Designing a minibinder for a DinB-like domain

How does a small protein grip a surface where aromatic rings lie among charged and polar groups? Covering a nonpolar surface generally helps binding, but a polar group that loses its water needs a new partner. The site on this target, a DinB-like domain-containing protein, poses both problems at once.

Target sequence: MIKKPRYDEYRPYFATYIDLVPDNADVLQVLKDNQQKTFDFFSSLSNEQAMYTYAEGKWTLKEVLGHMIDTERVFSYRAFVFSREDISLPGFDQDTYINSTDYNNRDILDLAGEYKALREATLYLYRSFSHEQLTRSGVASGNLVNVAALVHMTAGHELYHLNLIEERYQQ

The binder has 81 residues and meets the target with three helices and the loop between the first two.

Starting binder sequence: SLTEEQKRERRRILRIARKAFQGAAEEVLDEDPGLDDVRADAKAKEKFRVHFRAGGGDPALADYVFDNFNELQAQSNADEQ

Co-folded model of the target and the binder:
């Protein structure tokens, strides 16, 4: 079981994601369980339903899923790199990423399939980490983070968006 | 090296800072879901100042504590071993 990092091992703003994972939970099991929940929710939508937004200027459900995919690519890439070398990586701008592509023109089933495949690859990567690799750190966008933090951030970021969908998109 | 009184004060400041980071992050996420590390850090610093002062932190230290939190927390943890 991958233990949560100490507060000095990651930029404390990331505690907002990490703290959403229960302290005694198996974070890999959380990722696996939520893979199914996320896939089932999005694959149940028609393309018209997936264009829903709860307010003007907010993302459609397609864009929310696209953002979850983008973020998991970034977090898992950082975990991949930092497990192997101690370097600095740039940040990413979520609005630039969403606006540089057109998730709304993609089929929701295709997006859900991409999400599922990505999560499966992420799980193989995260299960492969030794205890020593989990302690390795790097700097992303000027922010200290270690591999264990990135694993928990992946789960917590998904939990954040699943909660947001339940609270605001399922009225 | 720090006196015991100075170590206690640093621990107090770091507790205030952790709560200020959490409050700042929650506000940023509430305003703009889908927090990324570039936008969040920039917006979070402004909100951190407010939360840090409200929690009893010295406003003159807010930016320094925000910028150097991980190093300060690591030093505090090492001194307690």
């Amino acid at each position: 079981m991958i233990k949560k990092p100490r507060y000095d091992e990651y930029r404390p703003y990331f505690a907002t994601y990490i703290d959403l994972v229960p302290d005694n939970a198996d974070v890999l099991q959380v990722l696996k369980d939520n893979q199914q929940k996320t896939f089932d929710f999005f694959s149940s939508l028609s393309n018209e339903q997936a264009m829903y937004t709860y307010a003007e200027g907010k993302w459609t459900l397609k864009e929310v899923l696209g953002h979850m995919i983008d973020t998991e690519r970034v977090f898992s890439y950082r975990a991949f790199v930092f497990s192997r070398e101690d370097i600095s990586l740039p940040g990413f701008d979520q609005d630039t990423y969403i606006n540089s592509t057109d998730y709304n023109n993609r089929d929701i089933l295709d997006l859900a399939g991409e999400y599922k495949a990505l999560r499966e690859a992420t799980l193989y990567l995260y299960r492969s980490f030794s205890h020593e690799q989990l302690t390795r750190s790097g700097v992303a966008s000027g922010n200290l983070v270690n591999v264990a933090a990135l694993v928990h951030m992946t789960a917590g970021h998904e939990l954040y968006h699943l909660n947001l969908i339940e609270e605001r998109y399922q009225q | 090296s720090l006196t015991e009184e100075q170590k206690r004060e640093r621990r107090r400041i770091l507790r205030i800072a952790r709560k200020a980071f959490q409050g700042a992050a929650e506000e940023v996420l509430d305003e703009d879901p889908g927090l990324d590390d570039v936008r969040a850090d920039a917006k979070a610093k402004e909100k951190f100042r407010v939360h840090f002062r409200a929690g009893g932190g010295d406003p003159a230290l807010a930016d320094y504590v925000f910028d150097n939190f991980n190093e300060l927390q690591a030093q505090s943890n090492a001194d307690e071993q």

Nothing here is measured: the structures come from a prediction model, and every outcome rests on its score for the interface. Each trial makes one change to the best design so far, called the template, and is compared with it.

What happens when G34D puts an aspartate in place of a glycine in the binder's loop? The variant is predicted to bind far more tightly and becomes the template. Gly34 offers only a backbone hydrogen bond to the target's Gln94. Asp34 keeps that bond, hydrogen bonds to the target's Tyr17, His67, His157 and His161, and rests against His67 and His161. A carboxylate is a good acceptor for tyrosine and histidine donors, so the gain probably comes from giving this polar cluster a partner. Nearby packing also shifts, with the binder's Pro33 leaving the target's Tyr160 and Leu164 for Trp59.

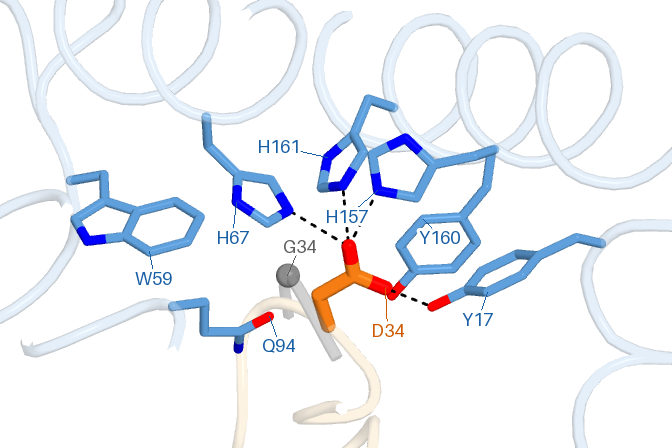
G34D, with the old residue gray, the new side chain orange and target residues, including Tyr17, His67, His157 and His161, blue. Dashes in these pictures mark polar contacts in a single prediction; the discussion ignores those that don't recur across predictions.

How does the binder's first helix take R18V, a valine for an arginine? The result is far inferior by the score. Arg18 lies against the target's Tyr7, whereas the valine variant cannot be placed on the target with confidence, so there are no new contacts to interpret.

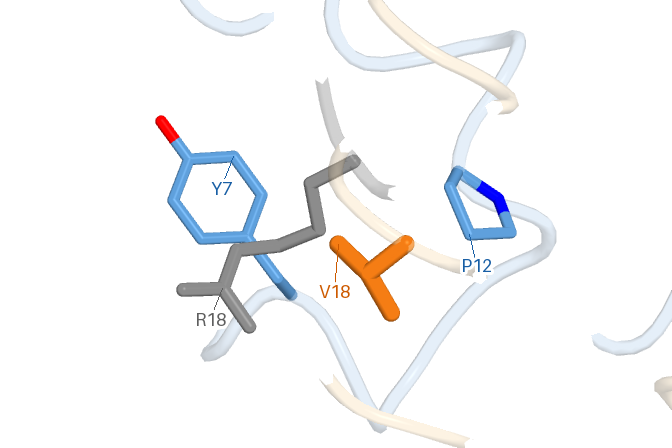
R18V, with the target's Tyr7 and Pro12.

What does D37S, a small neutral side chain in place of an acid, do in the loop? It is computed to be strongly unfavorable. In this template Asp37 forms a salt bridge with the target's Arg78, lies against Gly91 and Phe92, and hydrogen bonds to the Phe92 backbone, while its own backbone bonds to Ser141. Ser37 merely grazes the target's Phe92 and Gln94. Serine seems to lack the reach and charge to hold this stretch of loop in place.

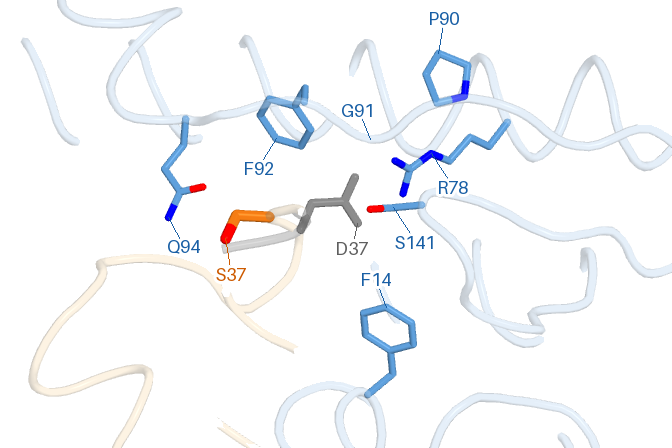
D37S, with target residues including Arg78, Gly91, Phe92 and Ser141.

And what of E31S, a serine for the glutamate at the end of the first helix? This variant is predicted to bind far more weakly. Glu31 only brushes the target's Lys58, and Ser31 has no consistent contact with the target. The contacts do not explain so large a loss.

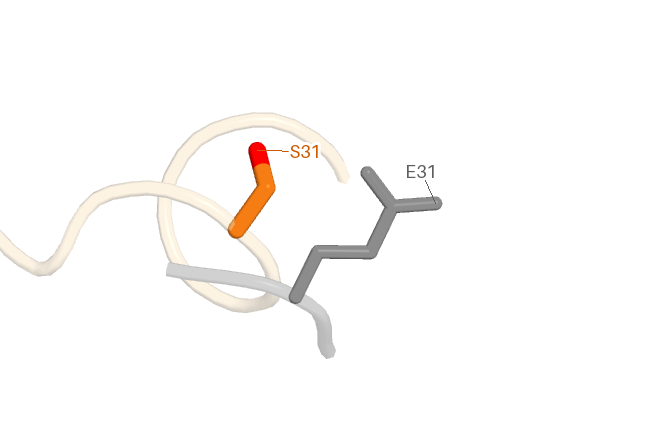
E31S, with no target residue near enough to be drawn.

How does the loop respond when L35S swaps a leucine for a serine? The score ranks the variant as far inferior. Leu35 nestles against the target's Tyr13 and Tyr17, and its backbone hydrogen bonds to Tyr17. Ser35 gives all of this up for a faint contact with the target's Gln94, and the neighboring Asp34 loses its own bond to Tyr17. The leucine may therefore both cover the aromatic rings and help position the loop.

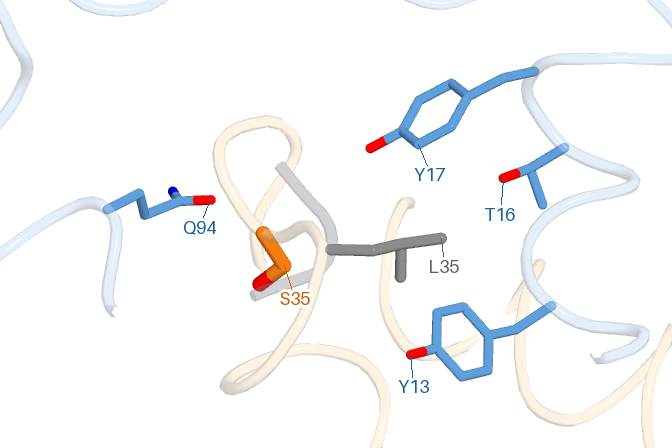
L35S, with the target's Tyr13, Thr16, Tyr17 and Gln94.

What follows when P33L replaces the loop's proline with leucine? The change is computed to be strongly favorable, and the template now carries G34D and P33L. Pro33 lies against the target's Trp59, while Leu33 hardly meets the target, just skimming Gln94. The new contacts appear next door: the binder's Asp32 gains salt bridges with the target's Lys58 and Arg168 and a backbone hydrogen bond to Gln94. The binder's Asp36 loses a bond to the Gln94 backbone but escapes the like charge of the target's Asp93. Proline restricts the backbone, so removing it plausibly lets the loop settle with its acids better placed.

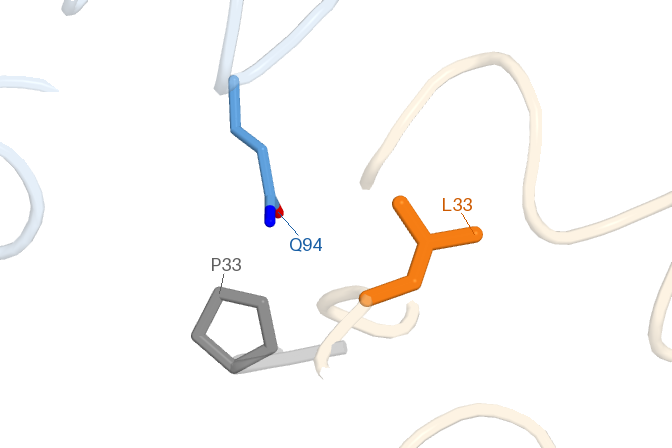
P33L, with the old binder laid onto the new pose beside the target's Gln94.

What is the effect of R18P, which brings a proline into the first helix? Binding is predicted to be weaker. Pro18 still contacts the target's Tyr7, as Arg18 does, but one turn along the helix the binder's Phe21 loses contact with the target's Arg11. Proline cannot donate a backbone hydrogen bond, so a disturbed helix is a reasonable explanation.

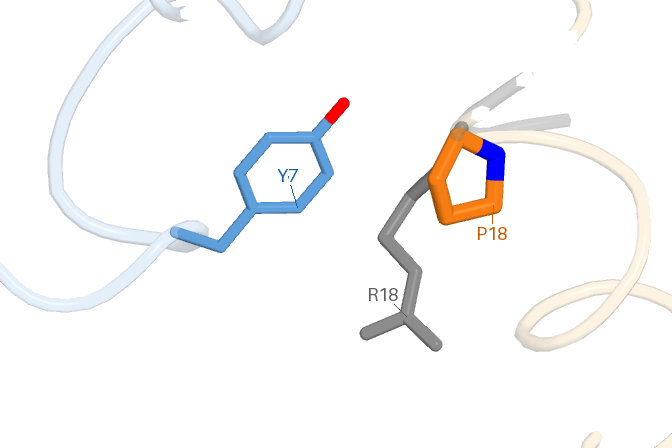
R18P, with the target's Tyr7.

How does a branched, nonpolar side chain fare in the loop, with D37I? It is far inferior by the score. In the current template Asp37 lies against the target's Gln94 and hydrogen bonds to its backbone, despite the like charge of Asp93 nearby. Ile37 makes only glancing contact with the target's Tyr13, Phe92 and Ser141, and the backbone bond between the binder's Val38 and the target's Phe92 disappears. Together with the serine result, this suggests that aspartate's polar contacts steady the loop, although its partners differ between templates.

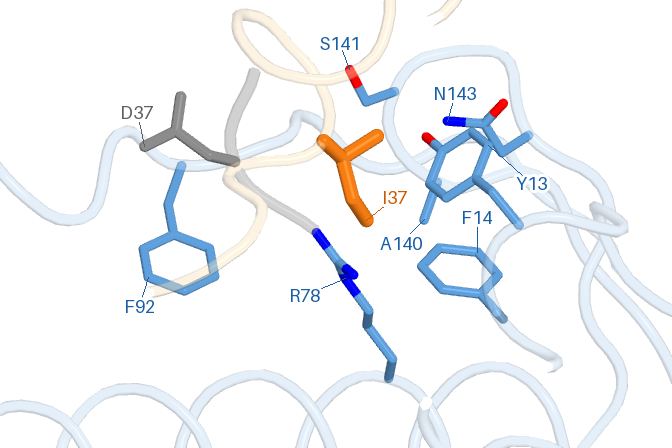
D37I, with target residues including Tyr13, Arg78, Phe92 and Ser141.

What if R18G removes the side chain at binder position 18 altogether? This is computed to be unfavorable. Gly18 retains only a trace of the arginine's contact with the target's Tyr7, and the binder's Val38 parts from the target's Gly91. Valine, proline and glycine are all poorer helix formers than arginine. Since proline fares worse even with the Tyr7 contact intact, helix stability may be the common thread.

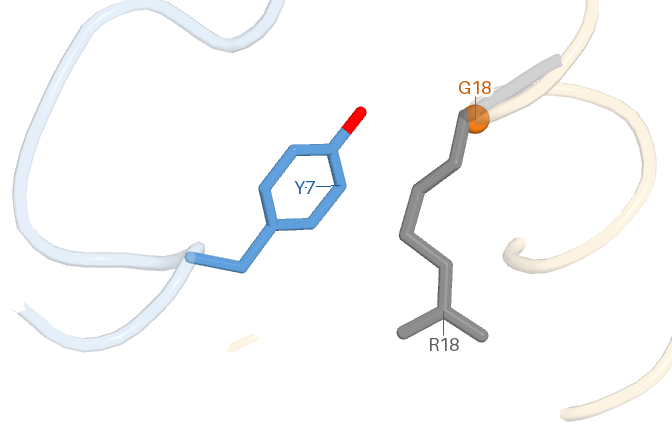
R18G, with the target's Tyr7.

What does an aromatic ring do in the loop, as in L35Y? The variant is predicted to bind far more weakly. In this template Leu35 fits against the target's Tyr13, Phe14, Thr16 and Tyr17. Tyr35 keeps the backbone bond to Tyr17 and adds a hydrogen bond to Tyr13, but its packing narrows to Tyr13 alone. The binder's Asp41 also loses its salt bridge with the target's Arg11. The larger, flat ring apparently fits this patch less well than leucine.

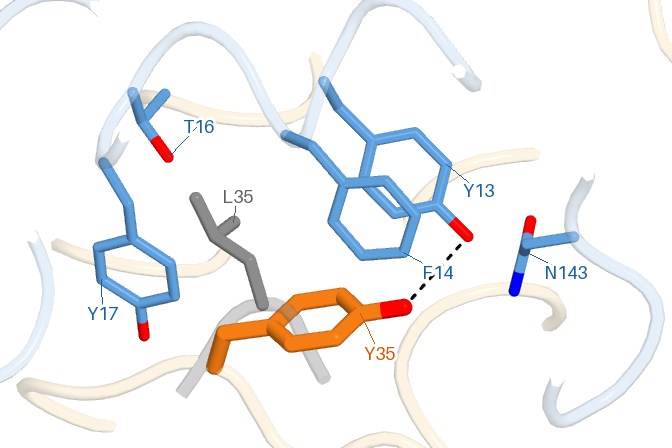
L35Y, with target residues including Tyr13, Phe14, Thr16 and Tyr17.

What comes of lengthening an acid in the second helix with D41E? The two designs are about level by the score, and the template keeps its aspartate. Asp41 forms a salt bridge with the target's Arg11 and a hydrogen bond to Tyr13, whereas Glu41 keeps only the salt bridge. That hydrogen bond appears dispensable, at least while the charge pair survives.

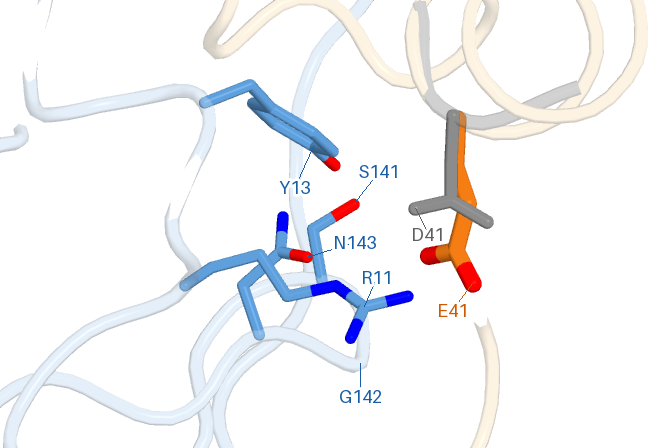
D41E, with target residues including Arg11 and Tyr13.

How does the third helix take an added hydroxyl, through F69Y? The change is computed to be strongly unfavorable. Phe69 lies against the target's Tyr7 and Pro12, but Tyr69 keeps only Pro12. Farther away, the binder's Asp41 loses its bonds to the target's Arg11 and Tyr13, although the binder's Arg18 and Arg39 gain some packing. The hydroxyl may be hard to accommodate here, shifting how the binder sits.

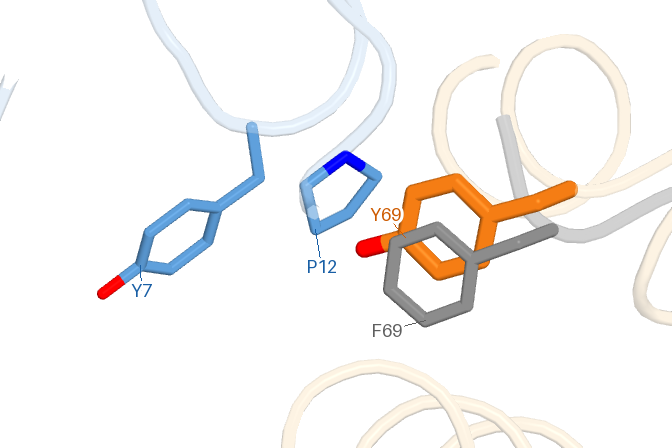
F69Y, with the target's Tyr7 and Pro12.

What about L35Q, which gives the loop a polar side chain of roughly leucine's size? It proves far inferior by the score. Gln35 preserves the leucine's contacts with the target's Tyr13, Phe14 and Tyr17, including the backbone bond, but loses Thr16, and the binder's Asp34 no longer rests against the target's His67. With so much retained, the likely cost is placing an amide against aromatic rings without a hydrogen bond to repay its lost water.

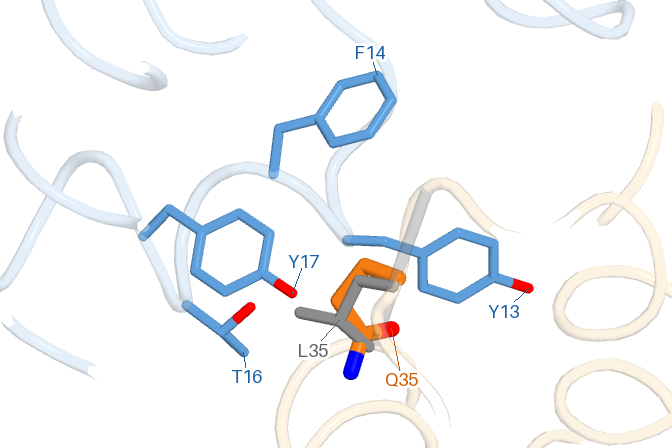
L35Q, with the target's Tyr13, Phe14, Thr16 and Tyr17.

What happens when A74Y trades an alanine in the third helix for a tyrosine? Predicted binding is essentially unchanged, and the template stays as it is. Ala74 sits against the target's Asp8, while Tyr74 scarcely touches it, and the binder's Asn77 loses its hydrogen bond to the same residue. These contacts seem to contribute little.

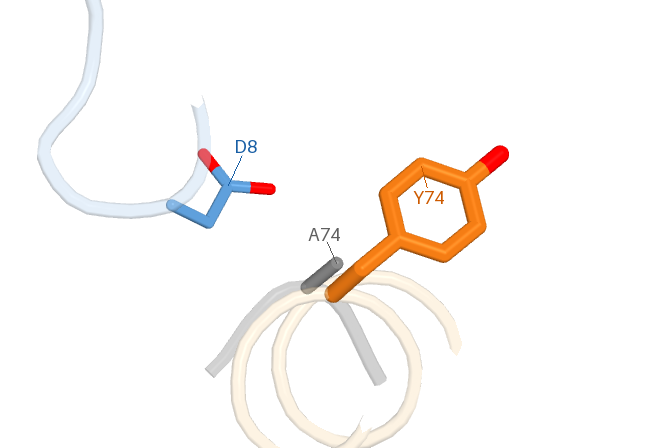
A74Y, with the target's Asp8.

How does another negative charge in the loop fare, with L35E? The variant is expected to bind far more weakly. Glu35 still meets the target's Tyr13 and Phe14 and hydrogen bonds to Thr16, but it loses both the packing and the backbone bond that leucine makes with Tyr17. Serine, tyrosine, glutamine and glutamate all bring a polar group to this position and all fall far behind, which points to a preference for a nonpolar side chain of leucine's shape.

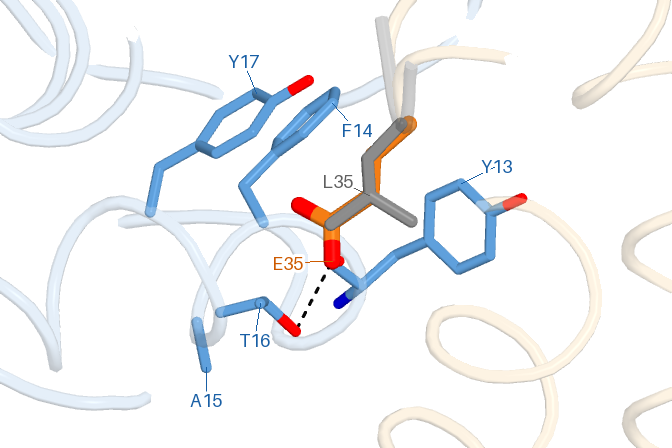
L35E, with target residues including Tyr13, Phe14, Thr16 and Tyr17.

What does A44I, a larger nonpolar side chain in the second helix, do? It is superior by the score and joins the template. Both Ala44 and Ile44 lie against the target's Tyr13, and isoleucine presumably covers more of the ring. Elsewhere, the binder's Leu29 gains a backbone hydrogen bond to the target's Tyr160, and the binder's Asp32 a hydrogen bond to Tyr54. The binder's Phe21 and Ala25 lose contact with the target's Arg11 and Tyr13, respectively, so the gain may partly reflect a wider resettling.

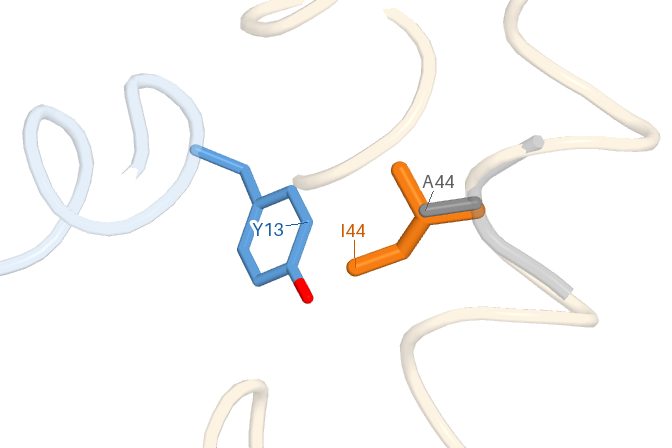
A44I, with the target's Tyr13.

The best design of the series carries G34D, P33L and A44I. It is predicted to bind far more tightly than the starting design, and its interface is modelled with confidence.

Final binder sequence: SLTEEQKRERRRILRIARKAFQGAAEEVLDEDLDLDDVRADAKIKEKFRVHFRAGGGDPALADYVFDNFNELQAQSNADEQ

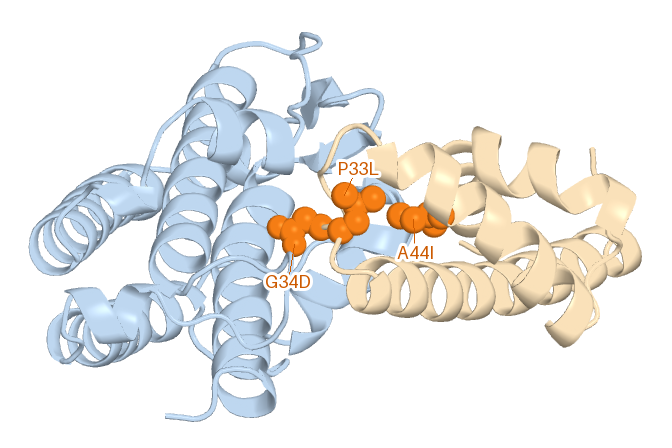
The whole final complex, with the target pale blue, the binder pale orange and the side chains from G34D, P33L and A44I as orange spheres.

So what does this target want from a binder? Above all, the predictions favor a loop that pairs well-placed acids with a nonpolar anchor. The binder's Asp34 serves the target's histidine cluster and Tyr17, its Asp32 pairs with the target's Lys58 and Arg168, and its Asp37 bonds to the target's backbone at Gln94. Among these acids, Leu35 covers the target patch formed by Tyr13, Phe14, Thr16 and Tyr17. At binder position 33, leucine is favored over proline, probably for the loop shape it allows.

In the binder's helices, the predictions favor arginine at 18 beside the target's Tyr7, isoleucine at 44 against Tyr13 and phenylalanine at 69 against Pro12, and they accept either acid at 41 opposite Arg11. They weigh against polar side chains at 35, a hydroxyl on the ring at 69, serine or isoleucine at 37 and poor helix formers at 18. They also favor keeping the binder's Glu31 over serine, even though it makes little contact with the target.